The target is a cytosolic protein from Bacillus, possibly a single domain of it, and the binder is a nanobody.

Target sequence: MSVIHDQFDAISIRNVHRQLKEIQMIATTNRCIDWELASALDHVTRAAGMLCNVIEEHLDGTRSDVDALYYIEEKLSAALSMAKKIDNRREPV

Starting nanobody: QVQLVESGGGLVQAEGSLRLSCLVSGDDLSVDMMGWYRQAPGKQREFVARIEEGGKPSYADSVRGRFTISKDNSKKTLYLQMGSLQPEDTAVYYCRLIGFYLYWGQGTQVTVSS

In silico complex, binder last:
Amino acid sequence: MSVIHDQFDAISIRNVHRQLKEIQMIATTNRCIDWELASALDHVTRAAGMLCNVIEEHLDGTRSDVDALYYIEEKLSAALSMAKKIDNRREPV
Amino acid sequence: QVQLVESGGGLVQAEGSLRLSCLVSGDDLSVDMMGWYRQAPGKQREFVARIEEGGKPSYADSVRGRFTISKDNSKKTLYLQMGSLQPEDTAVYYCRLIGFYLYWGQGTQVTVSS
């Protein structure tokens, strides 16, 4: 049994996945309030959602042809770009 | 809740054309990858085509040059234009969403007669 089977169960990971989806939907619904923050949160939650997909497939014994790492890296690259724009908004004291 | 509904399958003669559609509800297809897979009787499901969120397509070698994947984000629809169809293309075709969650459609039958 892998370390993942020791530390994760399918019900718990599906609950984590669902909570991430709720956060992602709130981020996209509220883009007009703060575009960069909402976009960063959206992309981070999508990366986390793909990690959940990988864990769920592993627990199920399924392999897919999805390049999960590529997806995660692309989403985090976009999120980092938005986070840097937020950081650049800081005013000097 | 995401739903994927394929349509446009049917019976067609060799060298004919079909256009498959996949209507997506409950998600925004502009931000994820989507694709088409197929399964012939007695065979494993195989990759046919994929389109990235930005619109970049990729194809299995067996369909390159004959099939075109595209999407219309405003209609929430993924397409597969299939040309120069051969009996070997006979299969159930499945829509695939690759994003926050991973989904399969129910499939649509394509039958190519000689």

The site is mostly helical, taking in target residues H17 to Q24, T45 to E57 and Y70 to K75, along with a loop from R63 to D67. Numbering runs sequentially along each chain, with no antibody scheme. All structures and binding outcomes here are computed, not measured. Each design mutates the baseline, the best nanobody so far, and is compared with it.

## Design 1: position 98

Problem: The binder's I98, in CDR3, grazes target M50, V66 and Y71. Characterise the predicted binding outcome of I98->F.

Solution: Unchanged binding is predicted, so the baseline stays. F98 rests against target M50, D67 and Y71, and binder Y37 and F47 also reach D67. The ring apparently fits, but the added contact brings no net gain.

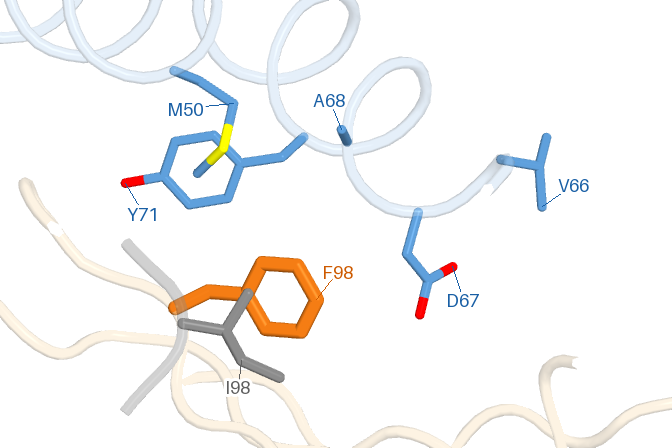
I98->F beside M50, D67 and Y71, with the old side chain gray, the new one orange and target residues blue. These views use one predicted model apiece and draw its polar contacts as dashes; a bond that most other predictions lack is treated as absent in the text.

## Design 2: position 99

Problem: The backbone of binder G99 hydrogen-bonds to target N53. What is the expected effect of G99->F?

Solution: It is expected to diminish binding, and no reliable pose emerges. Glycine probably lets CDR3 lie close to the helix, leaving little room for a ring.

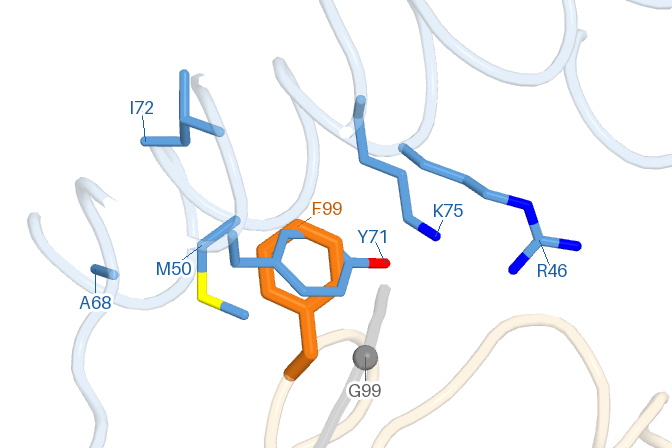
G99->F overlaid on the baseline's pose, near target R46, M50 and Y71.

## Design 3: position 101

Problem: Binder Y101 lies against target H17 and K21. Is Y101->K predicted to strengthen or weaken binding?

Solution: Neither; predicted binding stays about the same, and the baseline stands. K101 only brushes target N53, while binder R50 gains contact with Y70 and binder Y37 leaves D65. The tyrosine's packing seems dispensable.

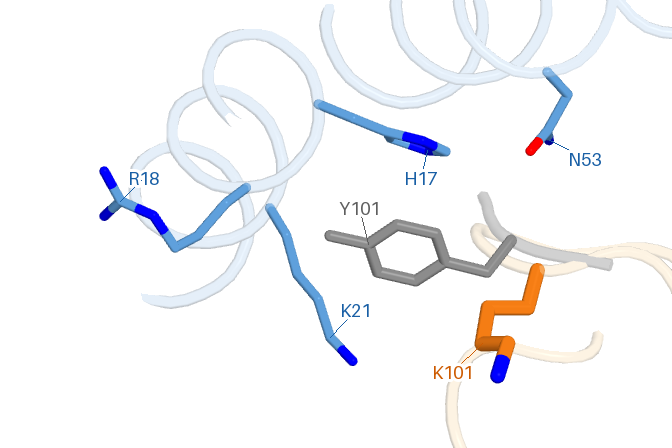
Y101->K with target H17, K21 and N53.

## Design 4: position 98

Problem: Binder I98 makes light contact with target M50, V66 and Y71. Any predicted binding penalty from I98->P?

Solution: Yes, a large one, with no dependable pose. Proline restricts the backbone and lacks an amide hydrogen, so it may distort the start of CDR3.

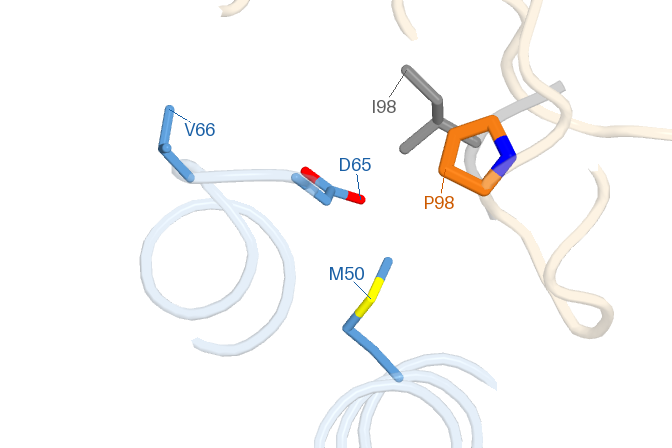
I98->P with target M50, D65 and V66.

## Design 5: the CDR3 loop

Problem: Binder G99 and F100 make backbone hydrogen bonds to target N53. F100 also bonds to H17 and nestles among L20, K21, T45, R46 and G49. Binder Y101 touches H17 and K21, and L102 touches N53 and V66. Determine whether predicted binding rises after G99->Y/F100->M/Y101->R/L102->T.

Solution: No, it falls sharply, and the pose is uncertain. A ring at 99 is a suspect, given design 2, but the mutations cannot be separated.

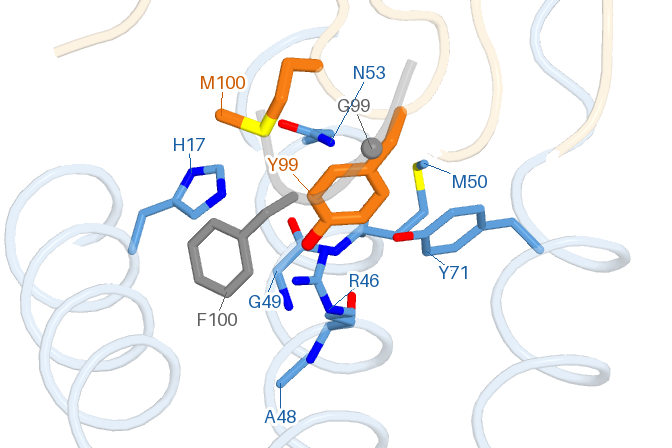
F100->M and G99->Y overlaid on the baseline's pose, near target H17, G49, M50 and N53.

## Design 6: position 30

Problem: Binder S30, in CDR1, has no consistent target contact. Is the S30->I variant predicted to bind worse?

Solution: No, better, and it becomes the baseline. I30 skims target Q24, M25, T28 and R46. R46 gains a salt bridge with binder E53 and packs against binder D32 instead of F100. The benefit may come from this rearrangement as much as from the added hydrophobic surface.

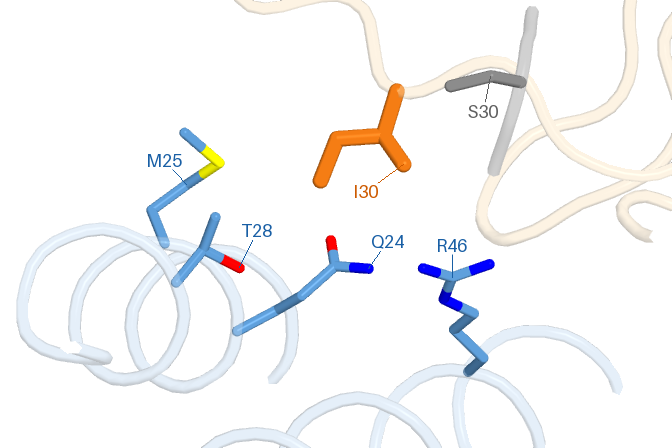
S30->I near target Q24, M25, T28 and R46, with the old binder overlaid on the new pose.

## Design 7: position 53

Problem: Binder E53, in CDR2, forms salt bridges with target R46 and K75. Characterise the predicted outcome of E53->W.

Solution: Severely impaired binding is predicted. W53 finds no lasting contact, and binder D32 stops packing against R46. This basic patch likely favors a carboxylate over a bulky neutral ring.

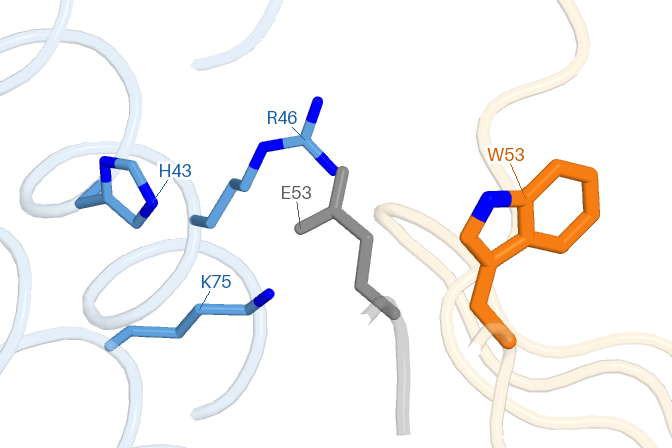
E53->W with target H43, R46 and K75.

## Design 8: position 102

Problem: Binder L102 sits against target M50, N53 and V66. What is the expected effect of L102->S?

Solution: It is expected to diminish binding. S102 only grazes target N53 and E57. Binder R50 gains a salt bridge to D67, but binder E53 loses its bridge to R46. In this baseline, serine apparently gives up leucine's packing without replacing it.

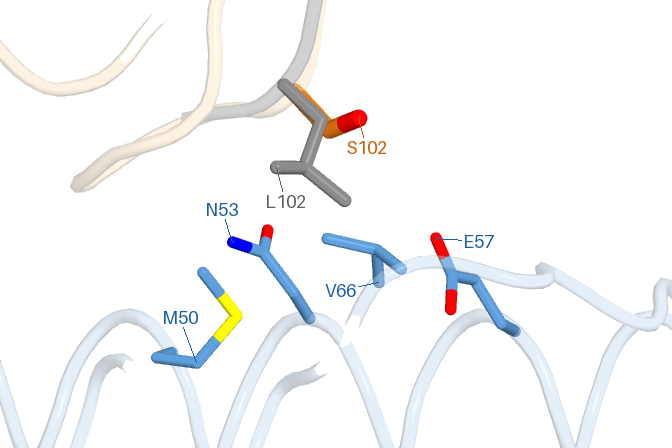
L102->S with target M50, N53, E57 and V66.

## Design 9: across the CDRs

Problem: Binder D32 forms salt bridges with target R46 and K75 and hydrogen-bonds to Y71. Binder R50 touches Y70, I98 touches V66, and Y101 touches H17 and K21. Is D32->N/R50->L/I98->V/Y101->R predicted to strengthen or weaken binding?

Solution: It is predicted to weaken it greatly, leaving no trustworthy pose. Neutralising D32 is a plausible cause, though this design does not isolate it.

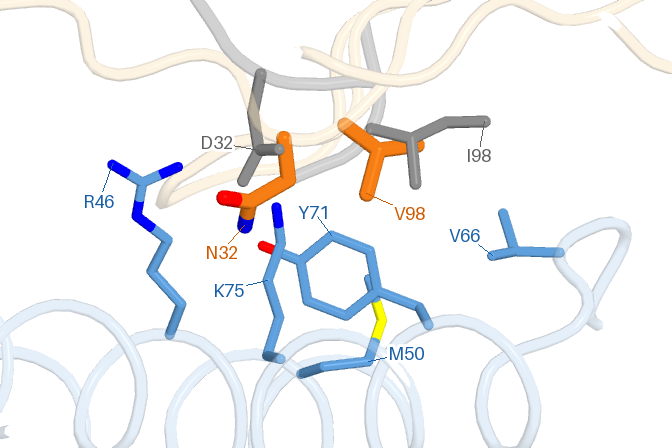
D32->N and I98->V overlaid on the baseline's pose, near target R46, V66, Y71 and K75.

## Design 10: position 98

Problem: Binder I98 now rests on target V66. Any predicted penalty from I98->L?

Solution: Yes, a penalty. L98 leaves V66 and just reaches M50 and Y71, while binder Y37 loses its hydrogen bond to the backbone of target D65. In these surroundings, the different branching may unsettle contact with the target's loop.

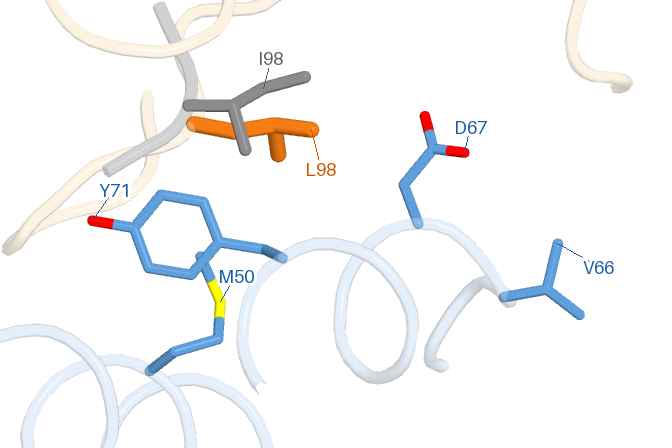
I98->L with target M50, V66, D67 and Y71.

## Design 11: CDR2 and CDR3

Problem: Binder E52 hydrogen-bonds to target Y70, close to the like-charged E74. Binder R96 forms salt bridges with E57 and D65, F100 lodges between the helices bearing L20 and G49, and Y101 touches H17 and K21. Determine whether predicted binding rises after E52->L/R96->W/F100->L/Y101->N.

Solution: No, it drops steeply, and the placement is unreliable. Losing R96's salt bridges could matter, but no single mutation can be blamed.

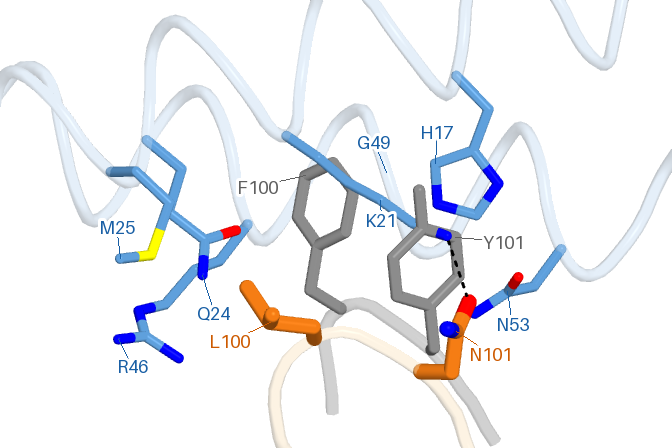
F100->L and Y101->N with target H17, K21, G49 and N53.

## Design 12: CDR1 and CDR3

Problem: Binder M33 lies against target Y70 and Y71, while M34 has no stable contact. Binder I98 touches V66, and F100 contacts H17, L20, K21, T45, G49 and N53. Is M33->T/M34->L/I98->L/F100->L predicted to bind worse?

Solution: No, better, and all four mutations enter the baseline. L100 keeps the backbone bonds to target H17 and N53 and extends its packing to Q24 and R46. L98 holds V66, T33 brushes Y71, and L34 stays off the target. Credit belongs to the set, and since I98->L alone fares worse, context evidently matters.

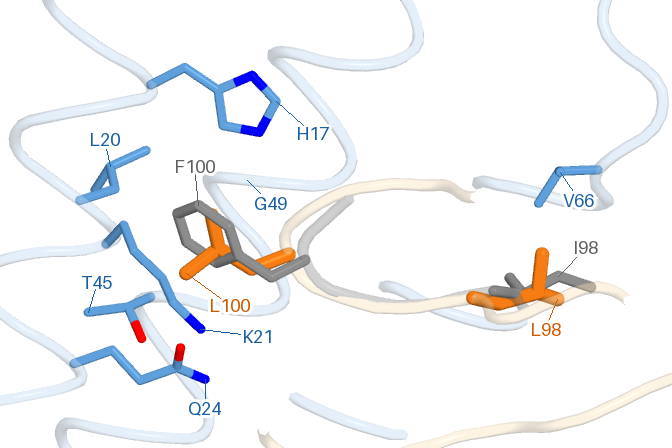
F100->L and I98->L with target H17, L20, K21, Q24 and V66.

## Design 13: position 32

Problem: Binder D32 pairs with target R46 and K75 and hydrogen-bonds to Y71. Characterise the predicted outcome of D32->V.

Solution: Heavily impaired binding is predicted, without a convincing pose. Valine offers neither charge nor hydrogen bonding, which probably leaves this polar patch unsatisfied.

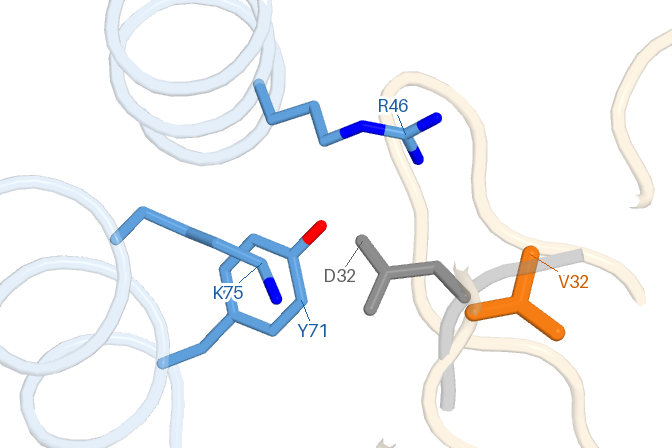
D32->V with target R46, Y71 and K75.

## Design 14: across the CDRs

Problem: Binder D28 touches target M25 and bonds to K21 through its backbone. Binder E53 pairs with R46, L100 sits among L20, T45 and G49, and Y101 touches H17 and K21. What is the expected effect of D28->W/E53->Q/L100->Q/Y101->L?

Solution: It is expected to diminish binding greatly, and no firm pose results. A lost salt bridge and a polar group in a largely nonpolar pocket could both contribute.

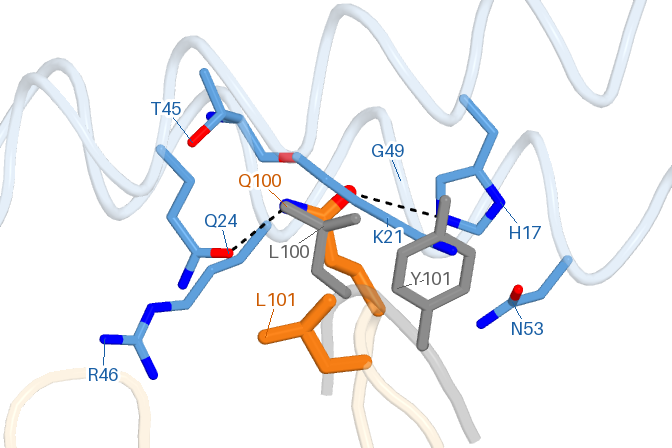
L100->Q and Y101->L with target H17, K21, T45 and G49.

## Design 15: position 102

Problem: In the current baseline, binder L102 still contacts target M50, N53 and V66. Is L102->S predicted to strengthen or weaken binding?

Solution: It is predicted to strengthen it, and is carried forward. S102 hydrogen-bonds to target N53 through both backbone and side chain, and binder Y37 gains contact with V66 and a hydrogen bond to D67. The contrast with design 8 suggests that design 12's mutations position the loop so that serine can bond.

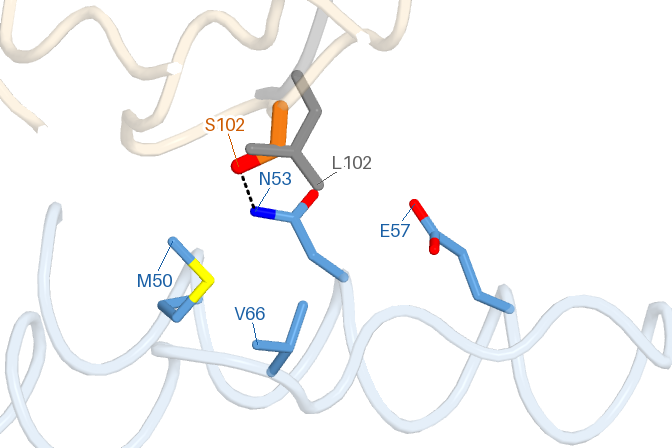
L102->S with target M50, N53, E57 and V66.

## Design 16: position 32

Problem: Binder D32 retains its links to target R46, Y71 and K75. Any predicted penalty from D32->K?

Solution: Yes, a penalty. K32 sits near the target's positive K21 and R46, and binder S102 loses its side-chain bond to N53. Repulsion is plausible, but valine's larger predicted loss suggests that removing aspartate is itself costly.

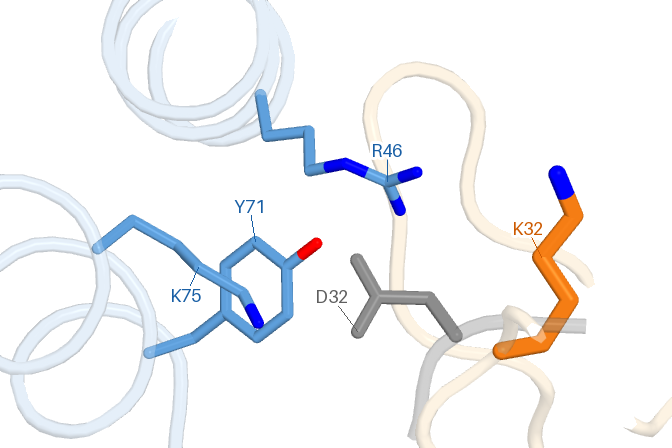
D32->K with target R46, Y71 and K75.

## Design 17: position 50

Problem: Binder R50, in CDR2, forms a salt bridge with target D67 and leans on Y70. Determine whether predicted binding rises after R50->S.

Solution: No, it falls. S50 makes no persistent contact, and binder Y37 loses V66 and D67. Serine likely lacks the reach and charge to hold this loop.

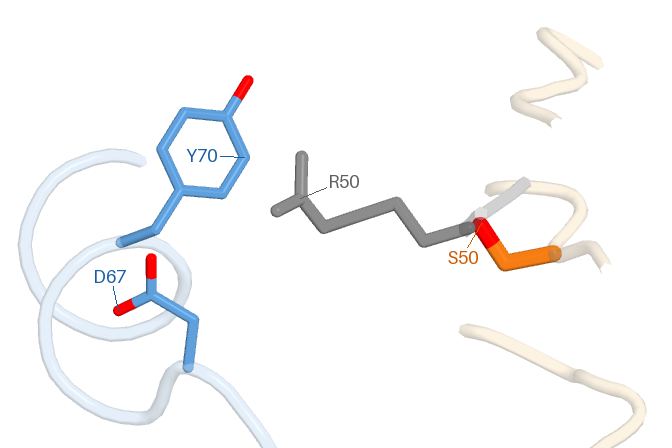
R50->S with target D67 and Y70.

## What the target favors

The best design is design 15, carrying S30->I/M33->T/M34->L/I98->L/F100->L/L102->S. It is predicted to bind far better than the start, with a confidently modelled interface.

Final nanobody: QVQLVESGGGLVQAEGSLRLSCLVSGDDLIVDTLGWYRQAPGKQREFVARIEEGGKPSYADSVRGRFTISKDNSKKTLYLQMGSLQPEDTAVYYCRLLGLYSYWGQGTQVTVSS

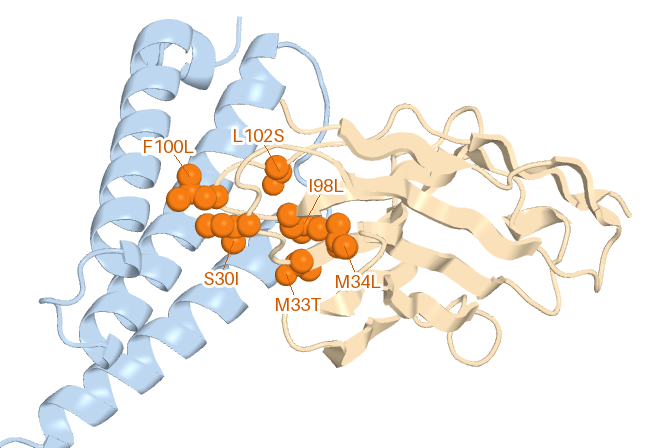
The final complex, with the target pale blue, the binder pale orange and side chains that differ from the start as orange spheres.

The predictions favor acidic side chains at binder 32 and 53, facing the target's basic patch of R46 and K75, and arginine at 50, facing D67 and Y70. Framework residues Y37 and W104 add contacts along the target's loop.

In CDR3, they favor glycine at 99 and a hydrophobic residue at 100, packed among target L20, T45 and G49, with backbone bonds to H17 and N53. Position 101 tolerates lysine. Leucine at 98 and serine at 102 suit the final combination, though each is unfavorable alone in an earlier baseline. In CDR1, isoleucine is preferred over serine at 30.

The predictions argue against proline at 98, a ring at 99, and stripping the charges from 32, 50 or 53.